The target was a PadR family transcriptional regulator from unclassified Candidatus Gracilibacteria.

Target sequence: MENKIQSQMRKGILDFLILGILKKGETYGAEIIETLKESDLIVVEGTVYPLLSRLIKDSMISYYWVESDSGHPRKYFKLTKSGEDAFDLMGKSWSEIKNTVQKILEK

Starting minibinder: SRRALRHRIARELRRRYPNYYDDSYHMAVAILAADDEDDEDDDEEEDEDAIKDALDTLRRASPELAKVVEEILENN

Here is the predicted structure of the unmutated complex.
Amino acid sequence: MENKIQSQMRKGILDFLILGILKKGETYGAEIIETLKESDLIVVEGTVYPLLSRLIKDSMISYYWVESDSGHPRKYFKLTKSGEDAFDLMGKSWSEIKNTVQKILEK
Amino acid sequence: SRRALRHRIARELRRRYPNYYDDSYHMAVAILAADDEDDEDDDEEEDEDAIKDALDTLRRASPELAKVVEEILENN
Repeated sequence: MENKIQSQMRKGILDFLILGILKKGETYGAEIIETLKESDLIVVEGTVYPLLSRLIKDSMISYYWVESDSGHPRKYFKLTKSGEDAFDLMGKSWSEIKNTVQKILEK
Repeated sequence: SRRALRHRIARELRRRYPNYYDDSYHMAVAILAADDEDDEDDDEEEDEDAIKDALDTLRRASPELAKVVEEILENN
């Protein structure tokens, strides 16, 4: 099952990528999904939105309501201090993983 | 069960409003429909929290849909 294998391999990186998107700027869920898709990551709403909810419950991100011209306000997400700290730790961990992969597979 | 009720709410919203485009609606439905793949523990408090979060989101963003959710909760 190629899609299942790809999904399992990507599951551990989505948290890091979402926090990274929010480190660059506060935004809403549909824009996060579009950013991931434009970066050639196959994602679905059914994966990203529940992950955002979990990140809120874990205090890695927070949100506020923004009024829109259409009259339907949106949740805009932002990093918390804990989320910034987690992002930094995740960045170190992923850098170490990249180095290990290079040591084993490319040399 | 609260898990079954959560998923039933998601299905009913999708059935009644298949073309709703609001970002907050999509988030609420996705949270309600989320599967329990990682956690074997069936925590009714987590399921109730998901229902509450979805309802609070809809009350703010799409009150007419919040009323549908409230009707489902009253009948179950």

All structures and changes in binding described here were computed, and none was measured.

The first mutant combined D22S, D23S, S24I and T57Q, and ranked far lower than the starting design. The model could not place it reliably on the target. Originally, binder D22 had rested against target H72, D23 had hydrogen-bonded to target Y49 and the A30 backbone, S24 to the P73 backbone, and T57 to K75. Disturbing these polar contacts together may have been too much.

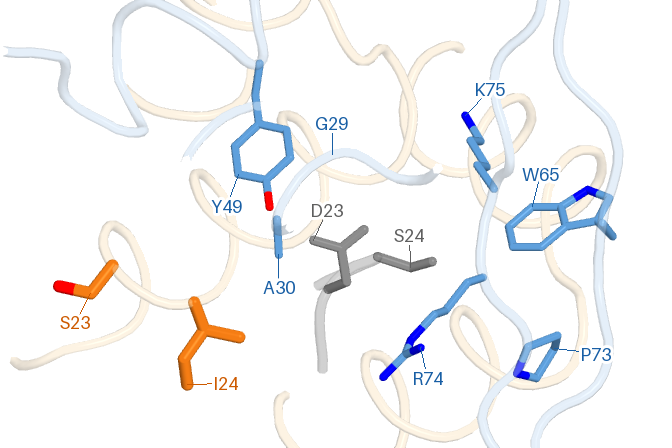
D23S and S24I overlaid on the earlier pose, with old side chains gray, new ones orange and target residues, including A30, Y49 and P73, blue. These views use one predicted model apiece and draw its polar contacts as dashes; the text counts only contacts that most of the models share.

With S24D, M27F, A34W and A61E, predicted binding was much weaker, and no dependable pose emerged. Binder M27, in helix 2, had lain against target Y49 and F77, while A34 and A61 had touched P50 and W65. Bulkier side chains may have crowded these spots.

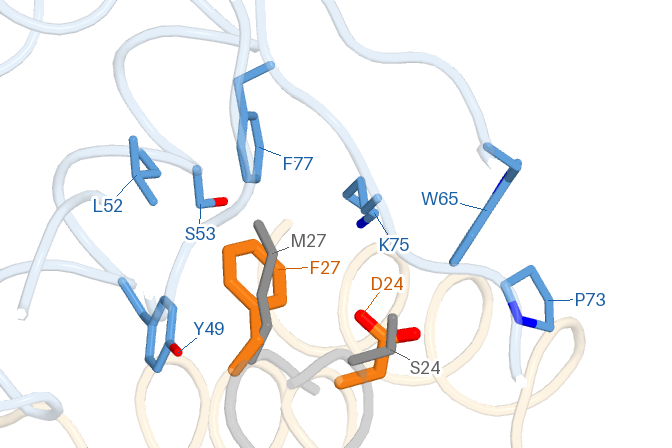
M27F and S24D near target Y49, P73 and F77.

Pairing M27L with D53T sharply decreased predicted affinity and left the pose uncertain. Leucine kept binder position 27 hydrophobic but was shorter and branched, and threonine removed the helix 3 charge that had paired with target K57. Either could have been responsible.

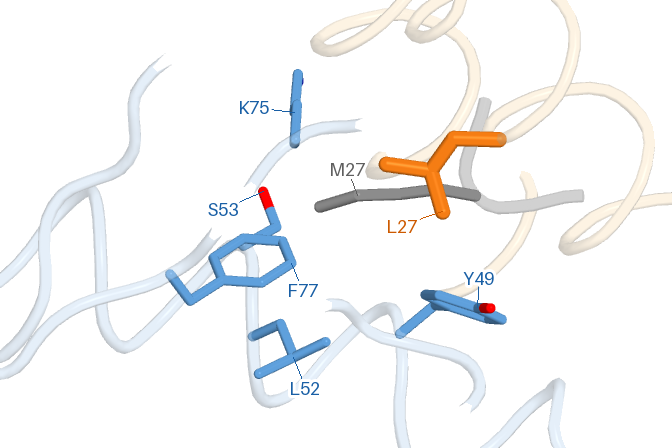
M27L beside target Y49, S53 and F77.

M27I, A50E and R60E together were expected to hurt badly. No reliable complex was found. Binder R60 had lain against target W65 and P73 and formed a salt bridge with E67, so glutamate there would have brought like charges together. Isoleucine may also have fitted less well than flexible methionine.

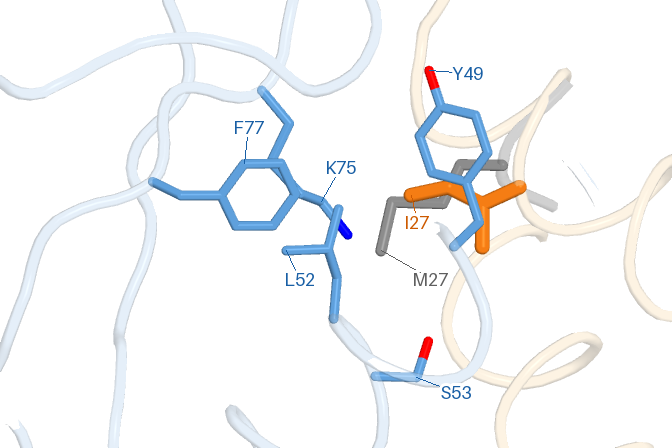
M27I beside target Y49, K75 and F77.

The mutant with H26R and D56E ranked higher and became the current lead. Like the histidine before it, binder R26 touched target Y49, but its long, positive side chain also formed a salt bridge with E45. Binder D23 and S24 picked up contacts with target Y28 and W65. Position 56 made no lasting contact in either form, leaving the new bridge as the likelier explanation.

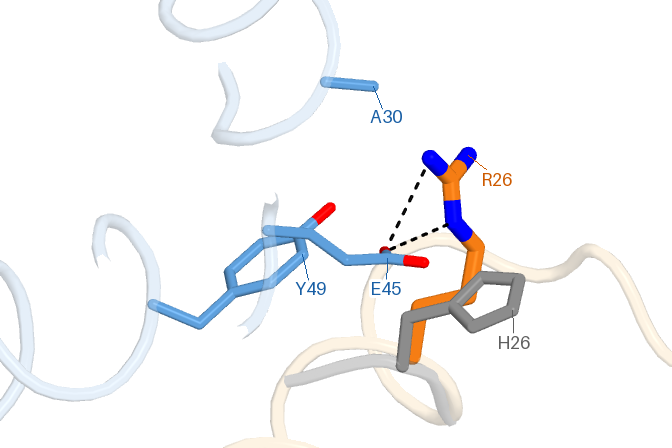
H26R with target A30, E45 and Y49.

Adding I31K and R60A made predicted binding far weaker. The mutant had no trustworthy pose. Lysine put a charge where binder I31 had sat against target S53, and alanine could supply neither R60's reach across W65 and P73 nor its charge for E67.

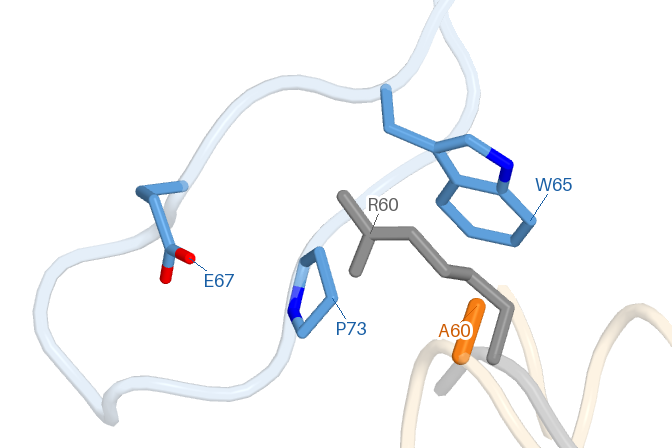
R60A near target W65, E67 and P73.

Y17F, D23E and S62H together increased predicted affinity, and all were carried into the current lead. One carbon longer than aspartate, binder E23 kept the hydrogen bonds to target Y49 and the backbone of G29 and A30, and added a salt bridge with R74. Binder H62 met target H72 more fully than serine had, while F17 made no persistent contact. Binder D53 gained a bridge to target K75, though R26 left Y49. The glutamate's reach plausibly helped, but was not tested alone.

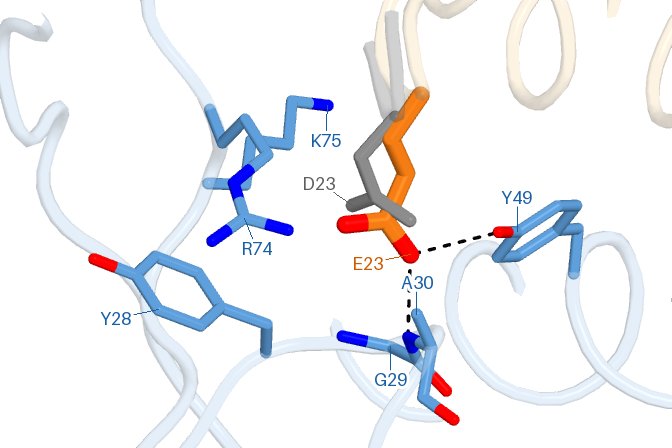
D23E among target G29, A30, Y49 and R74.

The combination of R26Y, A34V, E46Y and R60Y ranked far lower than the current lead. Its placement was unresolved. The tyrosines removed the charges that binder R26, E46 and R60 had paired with target E45, R54 and E67, respectively, and aromatic bulk was probably a poor replacement.

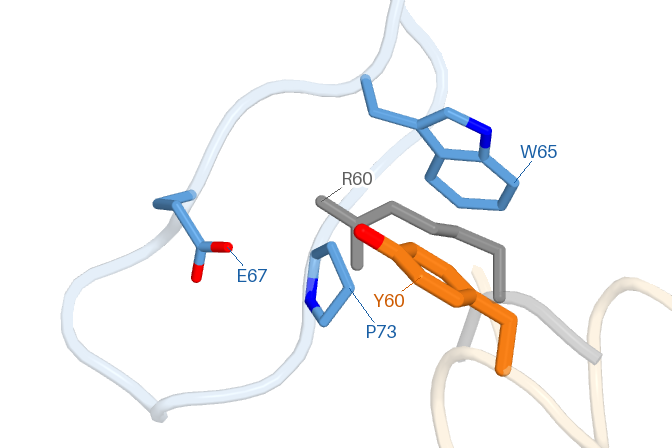
R60Y near target W65, E67 and P73.

For A34L with D53N, predicted binding was weaker. Binder L34 still touched target P50, as alanine had. Binder N53 kept the hydrogen bond to target S53 but, being neutral, lost the salt bridge with K75. This suggested that the charge mattered, although the larger leucine may have contributed.

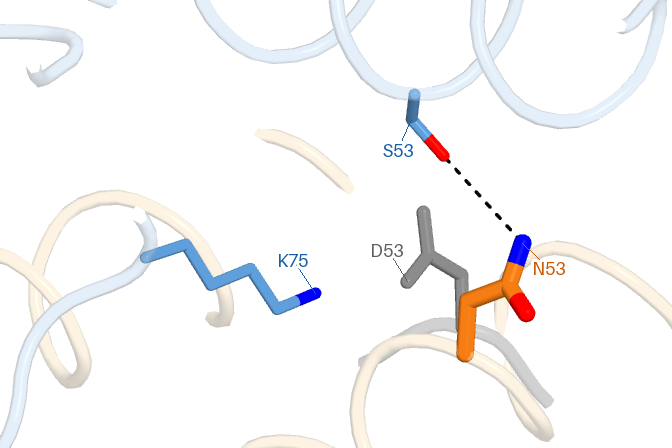
D53N with target S53 and K75.

R6K, S24P, D39E and D49A were together expected to help, and this mutant became the current lead. Binder P24 gave up serine's hydrogen bond to the target P73 backbone and only grazed W65 and P73. Binder A49 still touched target K57 but lost its salt bridge, and positions 6 and 39 had no stable contacts. Binder I31 gained contact with target Y49, while E23 lost its hydrogen bond to G29 and T57 its packing against K75. These contacts did not readily explain the gain, though proline may have stiffened the start of helix 2.

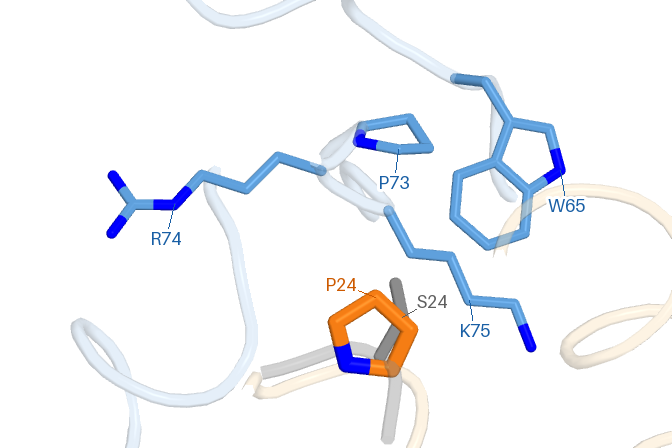
S24P near target W65 and P73.

Predicted affinity decreased steeply with E23Q, R26Q, A30Y and D38L. Binder Q23 lost the hydrogen bonds to target A30 and Y49 and lay against R74 instead. Binder Q26 lost the bridge to target E45, and L38 the bridge to K11. Binder Y30 spread across target E45, G46 and Y49, but this and new contacts elsewhere apparently could not offset the polar losses.

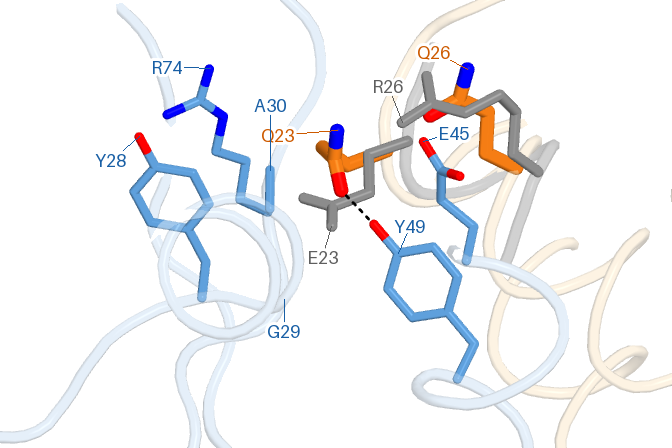
E23Q and R26Q near target A30, E45, Y49 and R74.

The mutant carrying P24I, A30V and E56K ranked much lower. It could not be docked with confidence. Binder A30 had sat against target Y49, where a branched valine may not have fitted, and lysine reversed the charge of E56, which by then hydrogen-bonded to target Y63.

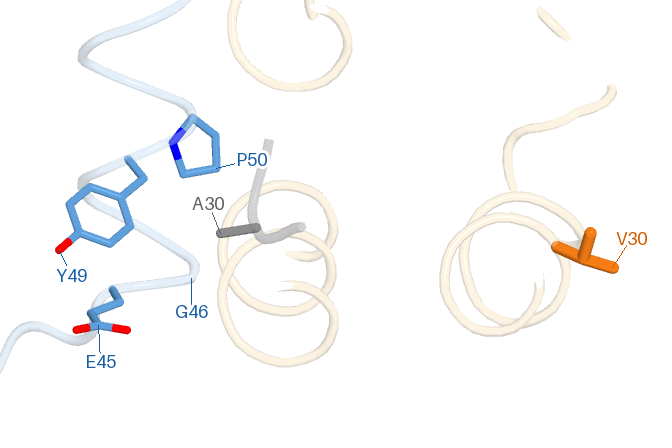
A30V overlaid on the earlier pose, near target E45, G46, Y49 and P50.

E23R with I31T was expected to hurt greatly, and gave no credible pose. Binder E23 had accepted hydrogen bonds from target Y49 and the A30 backbone, a role that arginine, a donor, could not fill. Threonine also shrank the hydrophobic surface that binder I31 had offered to target Y49 and S53.

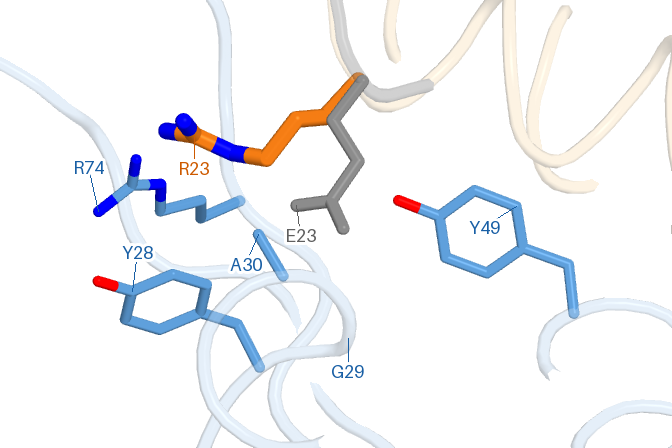
E23R overlaid on the earlier pose, near target A30, Y49 and R74.

Combining E23S and R60F left predicted binding much weaker. Binder S23 only brushed target Y49, apparently too short to keep glutamate's hydrogen bonds. Binder F60 preserved the packing against target W65 and P73 but lost the bridge to E67, so both sites gave up polar interactions.

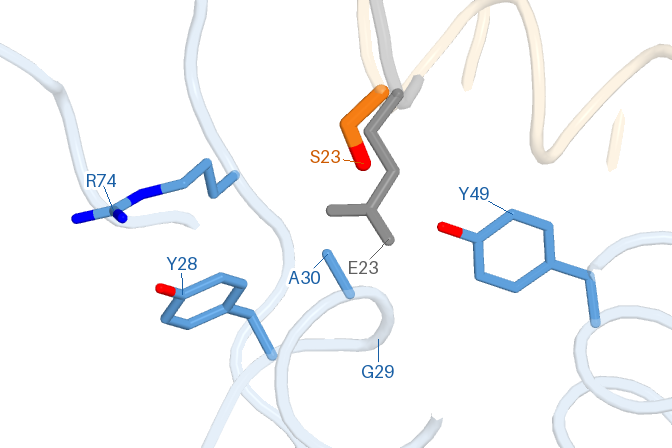
E23S near target G29, A30 and Y49.

When E23R was paired with A61Q, predicted affinity decreased greatly. No convincing pose was obtained. Binder A61 had been only lightly in touch with target P73, so suspicion fell mainly on the arginine, which again displaced a hydrogen-bond acceptor and put positive charge near target R74.

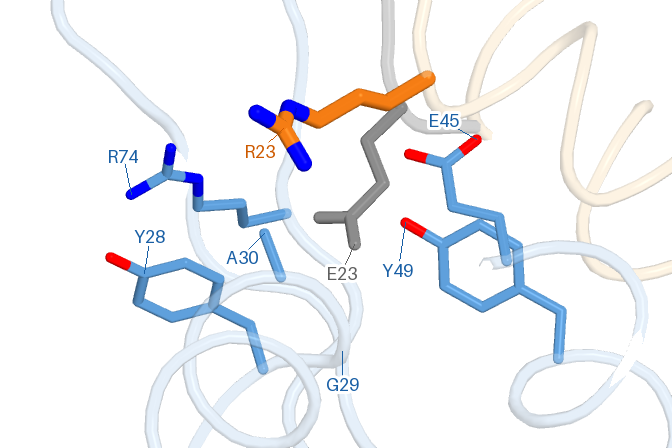
E23R overlaid on the earlier pose, with target A30, E45, Y49 and R74.

E23F with P24I ranked far lower, and its binding mode stayed undetermined. Phenylalanine could not reproduce binder E23's hydrogen bonds to target A30 and Y49, and isoleucine removed any rigidity that proline had lent the helix.

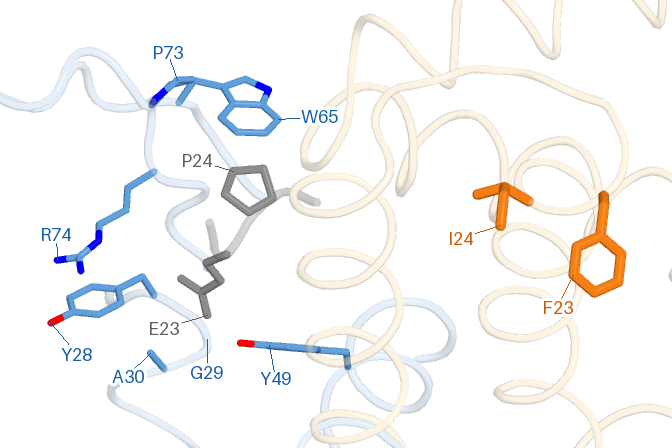
E23F and P24I overlaid on the earlier pose, near target A30, Y49, W65 and P73.

With R26Q, M27Q and E56S, predicted binding was far weaker. Binder Q26 lost the bridge to target E45. Binder Q27 still met target Y49 but no longer K75 or F77, suggesting that a polar amide suited this patch less than methionine. Binder S56 fell short of the hydrogen bond to target Y63. Binder E23 regained its bond to the target G29 backbone, evidently too little compensation.

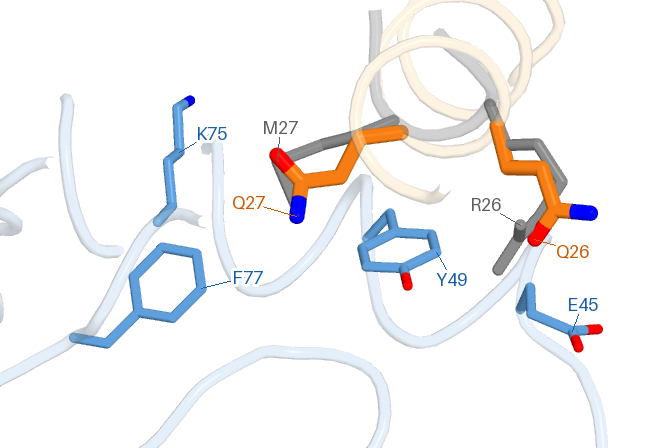
M27Q and R26Q with target E45, Y49, K75 and F77.

The best design overall carried R6K, Y17F, D23E, S24P, H26R, D39E, D49A, D56E and S62H. It ranked far higher than the start, and its interface was predicted with confidence.

Final sequence: SRRALKHRIARELRRRFPNYYDEPYRMAVAILAADDEDEEDDDEEEDEAAIKDALETLRRAHPELAKVVEEILENN

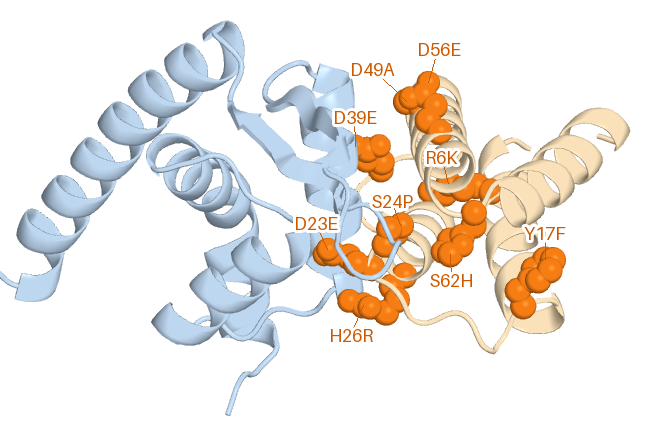
The final complex, with the target pale blue, the binder pale orange and side chains that differ from the start as orange spheres.

The predictions favored a binder that surrounded target Y49 from helix 2. That meant an acid at position 23, preferably glutamate, to hydrogen-bond with Y49 and the A30 backbone, and flexible methionine at 27 to reach target Y49, K75 and F77. Hydrophobic isoleucine at 31 and small alanines at 30 and 34 completed the packing against target Y49, S53 and P50, while arginine at 26 paired with target E45.

On helix 3, they favored arginine at 60, which both covered target W65 and P73 and bridged to E67. Binder D53 and T57 engaged target K75, and E56 hydrogen-bonded to Y63. Binder D38 met target K11, and D36 and E46 met R54.

Since substitutions always came in groups, each preference remained an inference. The patterns to avoid were neutralizing or reversing the charges at binder positions 23, 26, 53 and 60, replacing M27 with branched, aromatic or polar side chains, making position 31 polar, and enlarging the alanines at 30 and 34.